Client: What surface does this minibinder cover on its target, a bacterial YdhG-like domain-containing protein?

The target sequence is: MAAEPKTRPTDASVDEFLAASPSVRQADAAIVRDLLAEIAGAPAVMWGPSIVGFGSYSTGGPKPMDWPLLGFSPRKTELVLYFASDFPEREALLAKLGKHRSAVSCVYVKRLADIDLAVLRQLAQASAAWTRSGHTSC

The starting binder is: QHWSDELQDLYEDHQLMMDMVYAENGLSPAGRRFMRRVLEEFEAFAREHAKEYGLEKELPDVIAQFKAFHRQFQ

Here is the predicted structure of the unmutated complex.
């Protein structure tokens, strides 16, 4: 069996976490925080030590786990954005996003100046709507 | 784990992705396909990061540990 996931809601301060994050990412992180809070309709909450999450849902399946509806992490080298993996618009929107790397449920962006924020908003909106309609990641 | 943050962060993200795939799909054919995709994406991304940030010495252990983690689902 896989190790227990560390990613759970905590009492830790999002503001303190963001202030301690890499200074080159702090302005971008503030923009993403506000964008995702607006789309999710939910306040920022720390999930584990490093993920800023907005809203929540259960993944379903035989061993469900809680996950934020939307989330991000300002990492040392990149911003990581957490979106659903299989919403219909995903590939078309990623193709328009600008400079990024993507994996099953993550989108990695070095700087917001490298991407189109209107497309990022559309990605987050489509991801959240997909999950809210009862479809879960993976 | 004593890896540099650049590889440690990738490892943790992909570990979480694999846990989510398993939680949603179990060991169904779809679940196994998604888990193999996560493994392949991790390997590619870790190699790119190692080259970009000069972390090639850590890469063999990072890859080996993630493969061992994936085998726990088999």
């Amino acid at each position: 069996m896989a190790a227990e996931p560390k990613t759970r809601p905590t009492d830790a301060s999002v503001d303190e976490f963001l202030a301690a994050s890499p200074s080159v990412r702090q302005a971008d992180a503030a923009i993403v925080r506000d964008l995702l809070a607006e789309i999710a309709g939910a306040p920022a909450v720390m999930w584990g030590p490093s993920i800023v999450g907005f809203g929540s849902y259960s993944t379903g399946g035989p061993k469900p786990m809680d996950w934020p509806l939307l989330g991000f992490s300002p990492r040392k080298t990149e911003l990581v954005l957490y979106f659903a993996s299989d919403f219909p618009e995903r590939e078309a929107l990623l193709a328009k996003l600008g400079k990024h790397r993507s994996a099953v449920s993550c989108v990695y962006v070095k700087r917001l100046a490298d991407i189109d924020l209107a497309v990022l908003r559309q990605l987050a909106q489509a991801s959240a709507a997909w999950t809210r309609s009862g479809h879960t990641s993976c | 784990q004593h890896w540099s943050d650049e590889l440690q962060d990738l490892y943790e993200d992909h570990q979480l992705m694999m846990d989510m795939v398993y939680a949603e799909n179990g060991l169904s054919p779809a679940g196994r396909r998604f888990m193999r995709r996560v493994l392949e994406e991790f390997e590619a991304f870790a190699r790119e990061h190692a080259k970009e940030y000069g972390l090639e010495k850590e890469l063999p252990d990072v890859i080996a540990q993630f493969k061992a983690f994936h085998r726990q689902f088999q």

Consultant: It covers several strands and their surrounding loops, where aromatic and small nonpolar side chains are accompanied by lysines and arginines. The binder's first two helices supply nearly all the contacts. Every structure and outcome here reflects a computed prediction of the interface, not a laboratory measurement.

Client: The opening round is E6K. In the binder's first helix, Glu6 touches target Thr77 and forms a salt bridge with target Lys76. Does the replacement improve or worsen predicted binding?

Consultant: It worsens it, so the start remains our working design. Lys6 still touches Thr77, but the bridge disappears, along with some contacts elsewhere. A positive charge probably sits poorly beside the target's lysine.

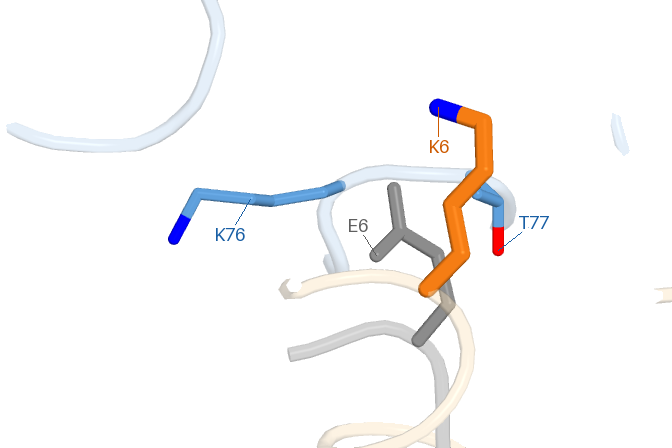
E6K with target Lys76 and Thr77, showing the old side chain in gray, the new one in orange and the target in blue. Here and below, any dashes link polar atoms that lie close in one sampled model; only those that persist from model to model count as bonds in the text.

Client: In the second helix, Glu41 rests on target Ala103 and hydrogen-bonds to the backbone of target Val104. Say whether E41Q raises predicted binding.

Consultant: It doesn't; binding is flat, and we keep glutamate. Gln41 retains the Ala103 contact without the hydrogen bond. New contacts from binder Met20 and Glu24 may compensate.

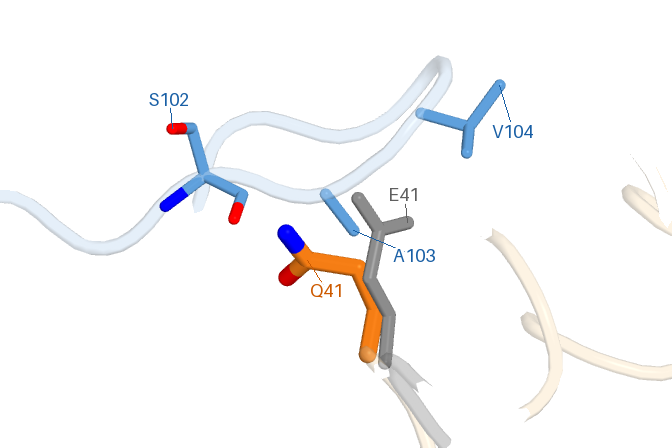
E41Q with target Ser102, Ala103 and Val104.

Client: Next, E41D shortens that glutamate, while F34K replaces a second-helix phenylalanine with no lasting target contact. Does the pair affect binding?

Consultant: It seems to: predicted binding improves, and both enter the working design. Lys34 forms a salt bridge with target Asp86 and lies against target Cys138, while Asp41 only grazes target Ala103 and Val104. The new charge pair is a plausible cause, though neither replacement is assessed alone.

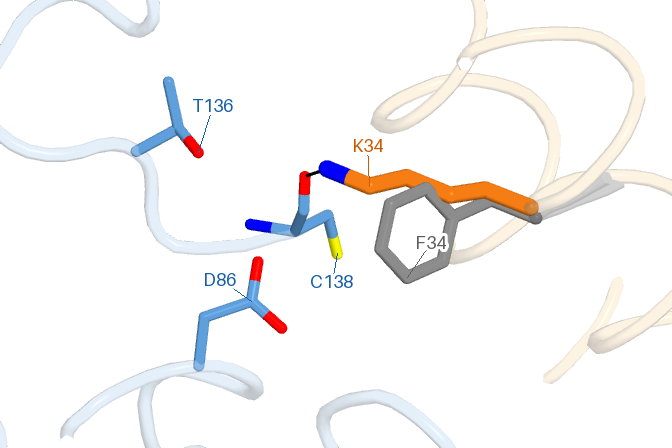
F34K with target Asp86, Thr136 and Cys138.

Client: E6Y comes with D13Y in the first helix. Glu6 pairs with target Lys76; Asp13 pairs with target Arg75 and hydrogen-bonds to target Tyr82 and Tyr108. True or false: binding changes very little.

Consultant: False; predicted binding deteriorates sharply, and both are dropped. Neither tyrosine can be placed reliably, so their contacts are unknown. Trading two well-paired acids for bulky, neutral rings probably disrupts this polar network, but I can't apportion the damage.

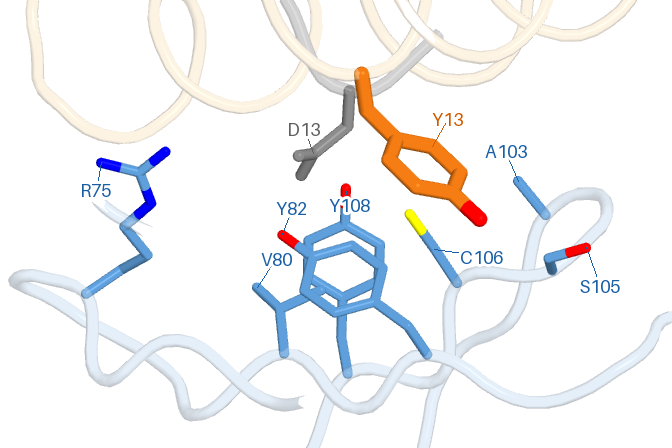
D13Y with target residues including Arg75, Tyr82 and Tyr108.

Client: Glu24, late in the first helix, touches target Thr59 and Cys138, hydrogen-bonding to the latter's backbone. Does E24R do anything to binding at all?

Consultant: Not really; it's predicted to be neutral, and Glu24 stays. Arg24 settles against target Thr136 instead, which suggests that these loops accommodate either charge.

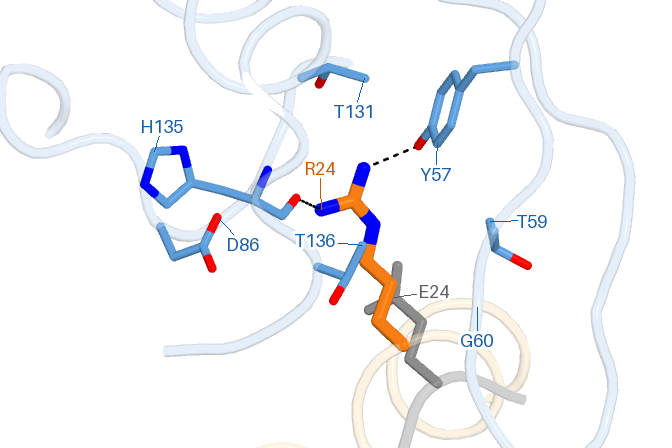
E24R with target residues including Thr59, Gly60 and Thr136.

Client: First-helix Asp9 forms a salt bridge with target Arg75, and second-helix Phe45 lies against target Arg101 and Tyr108. Does the variant with D9E and F45E retain less affinity than the working design?

Consultant: Yes, it's predicted to retain less, so we keep neither. Glu9 touches target Arg75 and hydrogen-bonds to the backbone of target Lys76, but loses the bridge. Glu45 pairs with Arg101 and leaves Tyr108, which also loses its hydrogen bond to binder Asp13. Those losses may outweigh the new bonds, and either replacement could be responsible.

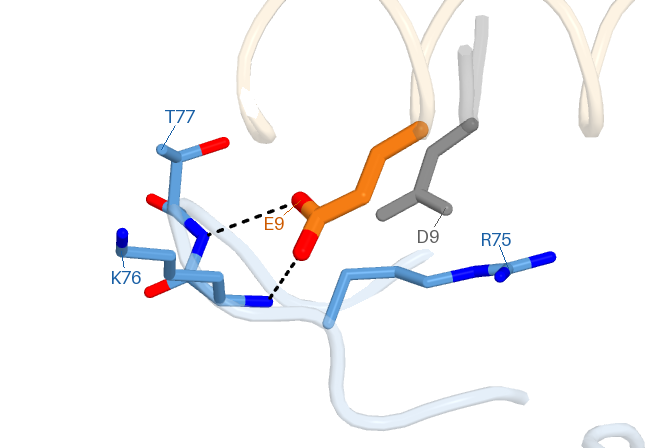
D9E with target Arg75, Lys76 and Thr77.

Client: His49, in the second helix, hydrogen-bonds to target Glu78. Can you tell me whether H49Y improves or worsens binding?

Consultant: It improves predicted binding and is carried forward. Tyr49 hydrogen-bonds to both target Thr77 and Glu78, and rests against the threonine. Its longer reach and terminal hydroxyl probably suit this polar patch, even though binder Asp9 loses its bridge to target Arg75.

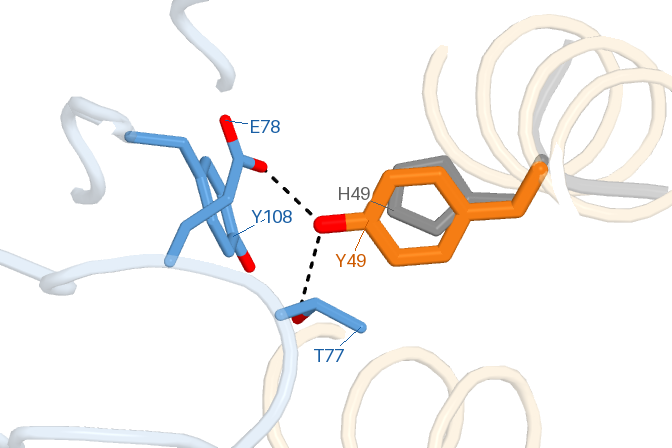
H49Y with target Thr77, Glu78 and Tyr108.

Client: Its neighbor in the binder, Glu48, forms a salt bridge with target Arg101. Say whether E48Q raises binding.

Consultant: It doesn't; modelled binding is level, so Glu48 stays. Gln48 hardly reaches Arg101, but binder Glu52 now pairs with that arginine, perhaps standing in for the missing charge.

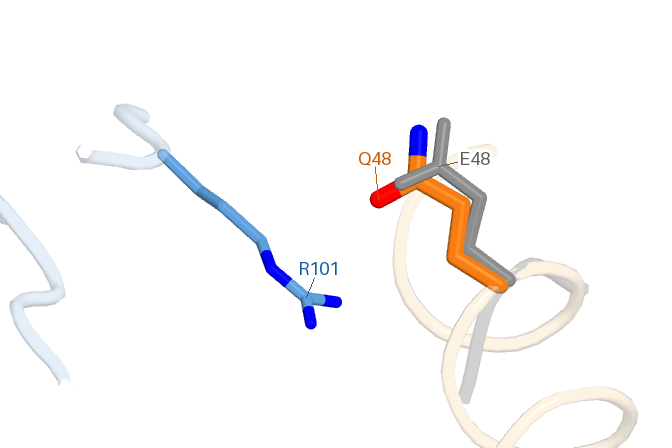
E48Q with target Arg101.

Client: This round is F45L, replacing the binder ring that lies against target Arg101 and Tyr108. Tell me whether it affects binding.

Consultant: It seems to: predicted binding improves, and Leu45 joins the working design. It touches Arg101 but no longer Tyr108. Binder Tyr49 and Glu52 also engage Arg101, and binder Arg37 meets target Val104. A smaller hydrophobic side chain may let the second helix settle more snugly.

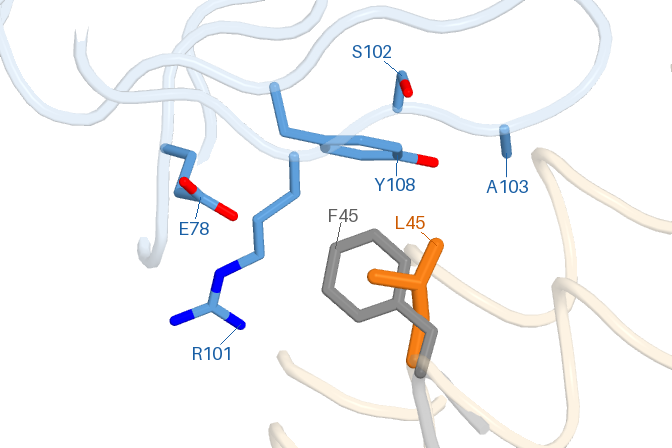
F45L with target residues including Arg101, Ala103 and Tyr108.

Client: In the first helix, Asp5 only brushes target Lys76, and Tyr22 leans on target Lys63. True or false: D5W with Y22D changes binding very little.

Consultant: True, as predicted here, and neither is kept. Trp5 lies against Lys76 and Asp22 forms a salt bridge with Lys63, but binder Glu6 loses its own bridge to Lys76. The gains and losses may cancel.

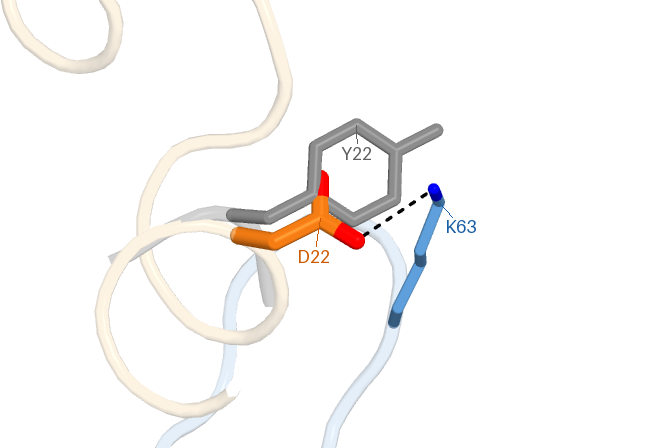
Y22D with target Lys63.

Client: Asn25 ends the first helix, just grazing target Pro62 and Cys138. Does N25L do anything to binding?

Consultant: Not really; the prediction is neutral, so Asn25 remains. Leu25 merely skims Pro62, probably burying too little surface for its hydrophobicity to help.

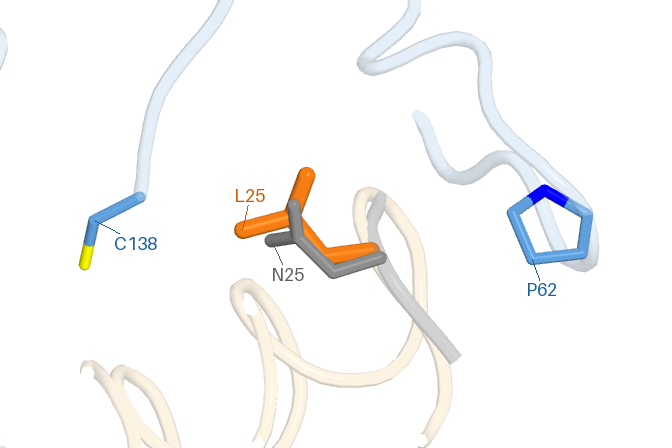
N25L with target Pro62 and Cys138.

Client: E48A removes the binder glutamate paired with target Arg101. Does that variant retain less affinity?

Consultant: No, its expected affinity is about the same, and the working design stands. Ala48 makes no persistent target contact. The bridge looks dispensable, perhaps because binder Glu52 already pairs with that arginine.

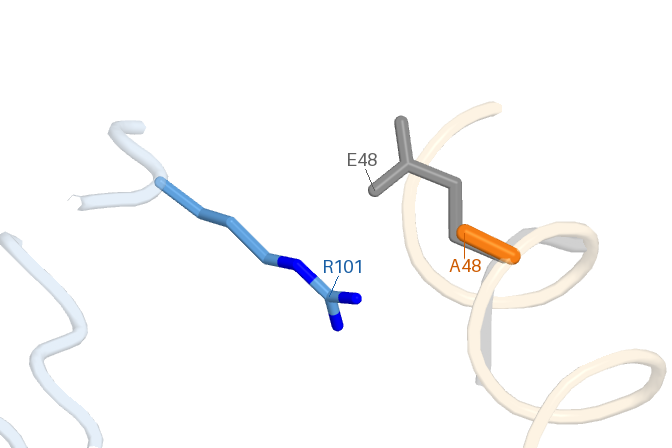
E48A with target Arg101.

Client: In the first helix, His14 brushes target Ala103 and Tyr108, while Met20 nestles against target Met65, Trp67 and Cys138. Does H14S with M20F improve or worsen binding?

Consultant: It worsens predicted binding, so both are set aside. Ser14 has no stable contact. Phe20 keeps Met65 and Trp67 but exchanges Cys138 for target Thr59, and binder Met17 shifts from target Val104 to target Trp67 and Tyr82. A rigid ring may fit less well than a flexible chain, though the serine could also contribute.

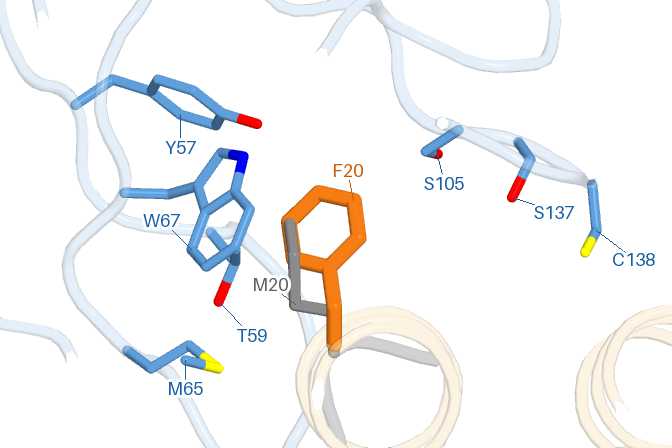
M20F with target residues including Thr59, Met65, Trp67 and Cys138.

Client: M20R alone replaces that same methionine against target Met65, Trp67 and Cys138. Say whether it raises binding.

Consultant: It doesn't; computed binding is flat, and Met20 stays. Arg20 preserves those contacts and hydrogen-bonds to target Tyr57. Its long, flexible stem probably substitutes for methionine.

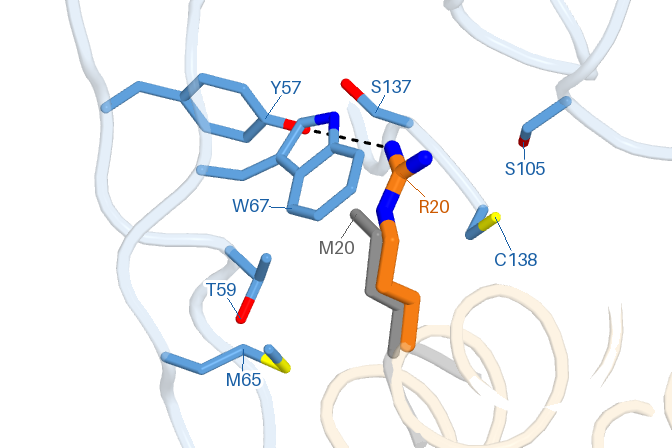
M20R with target residues including Tyr57, Met65, Trp67 and Cys138.

Client: Gly26, in a binder loop, scarcely meets target Pro62, and binder Glu48 pairs with target Arg101. Does G26K with E48D affect binding?

Consultant: It doesn't appear to in the prediction, and neither is adopted. Lys26 rests on Pro62 but brings a like charge near target Lys63. Asp48 hardly reaches Arg101, and binder Lys34 loses its bridge to target Asp86. The contacts don't readily explain why this costs so little.

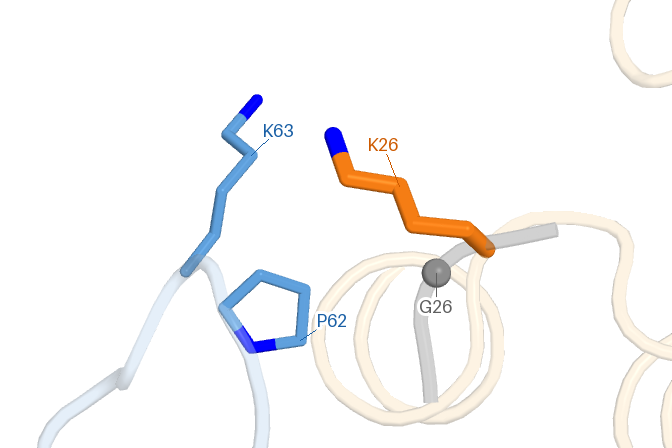
G26K with target Pro62 and Lys63.

Client: Binder Glu24 now hydrogen-bonds to target Thr136 and touches target Cys138. True or false: E24T changes binding very little.

Consultant: True; predicted binding holds steady, and we keep Glu24. Thr24 touches target Thr59 and Ser137 and hydrogen-bonds to the Cys138 backbone. These loops seem to offer alternative partners to different polar side chains.

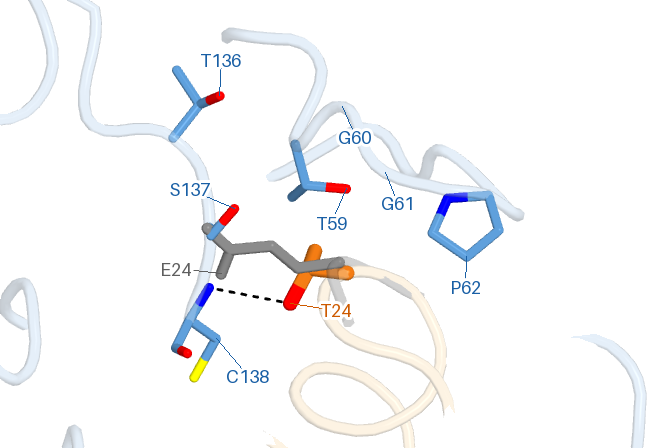
E24T with target residues including Thr59, Ser137 and Cys138.

Client: Binder Asp5 only brushes target Lys76, and second-helix Ala44 has no consistent target contact. Does D5E with A44R do anything to binding?

Consultant: Yes, it strengthens predicted binding, and both are kept. Glu5 lies against Lys76, Arg44 hydrogen-bonds to the backbone of target Ser102, and binder Leu45 gains contact with target Tyr108. Longer side chains probably span gaps the shorter ones leave, though their separate contributions are unknown.

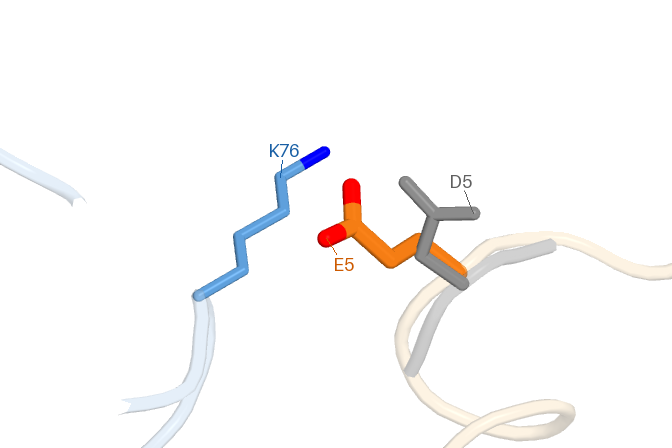
D5E with target Lys76.

Client: Which design comes out best overall?

Consultant: The one carrying D5E, F34K, E41D, A44R, F45L and H49Y. It is predicted to bind far better than the start, with a confidently modelled interface.

Its sequence is: QHWSEELQDLYEDHQLMMDMVYAENGLSPAGRRKMRRVLEDFERLAREYAKEYGLEKELPDVIAQFKAFHRQFQ

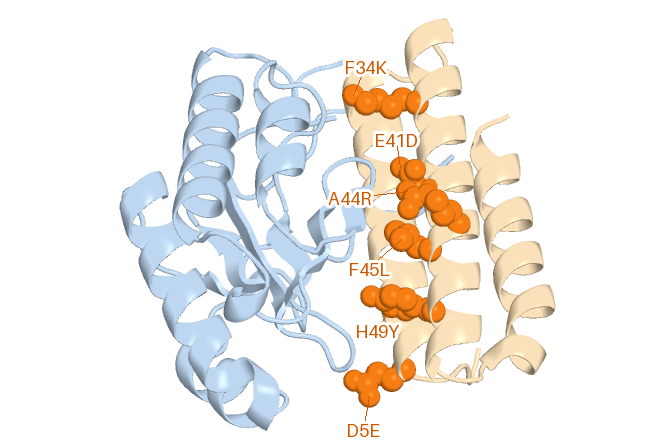
The final complex, with the target in pale blue, the binder in pale orange and side chains that differ from the start as orange spheres.

Client: So what does this target want from a binder?

Consultant: On the first helix, the predictions favor acids facing the target's basic loop: Glu6 for target Lys76, and Asp13 for target Arg75 and the hydroxyls of target Tyr82 and Tyr108. Binder Leu16, Met17 and Met20 cover target Trp67, and a long, flexible side chain seems to suit position 20.

On the second helix, they favor leucine at 45 beside target Arg101, and tyrosine at 49 reaching target Thr77 and Glu78, each supported by a single replacement. Binder Lys34 facing target Asp86 is favored together with binder Asp41, as is binder Arg44 together with binder Glu5. Binder Glu52 supplies an acid for target Arg101 and Lys110, while binder positions 24, 25 and 48 tolerate the replacements tried without benefit.

The predictions argue against lysine at binder position 6. With less certainty about the individual culprits, they also discourage tyrosines at 6 and 13, glutamates at 9 and 45, and serine at 14 with phenylalanine at 20.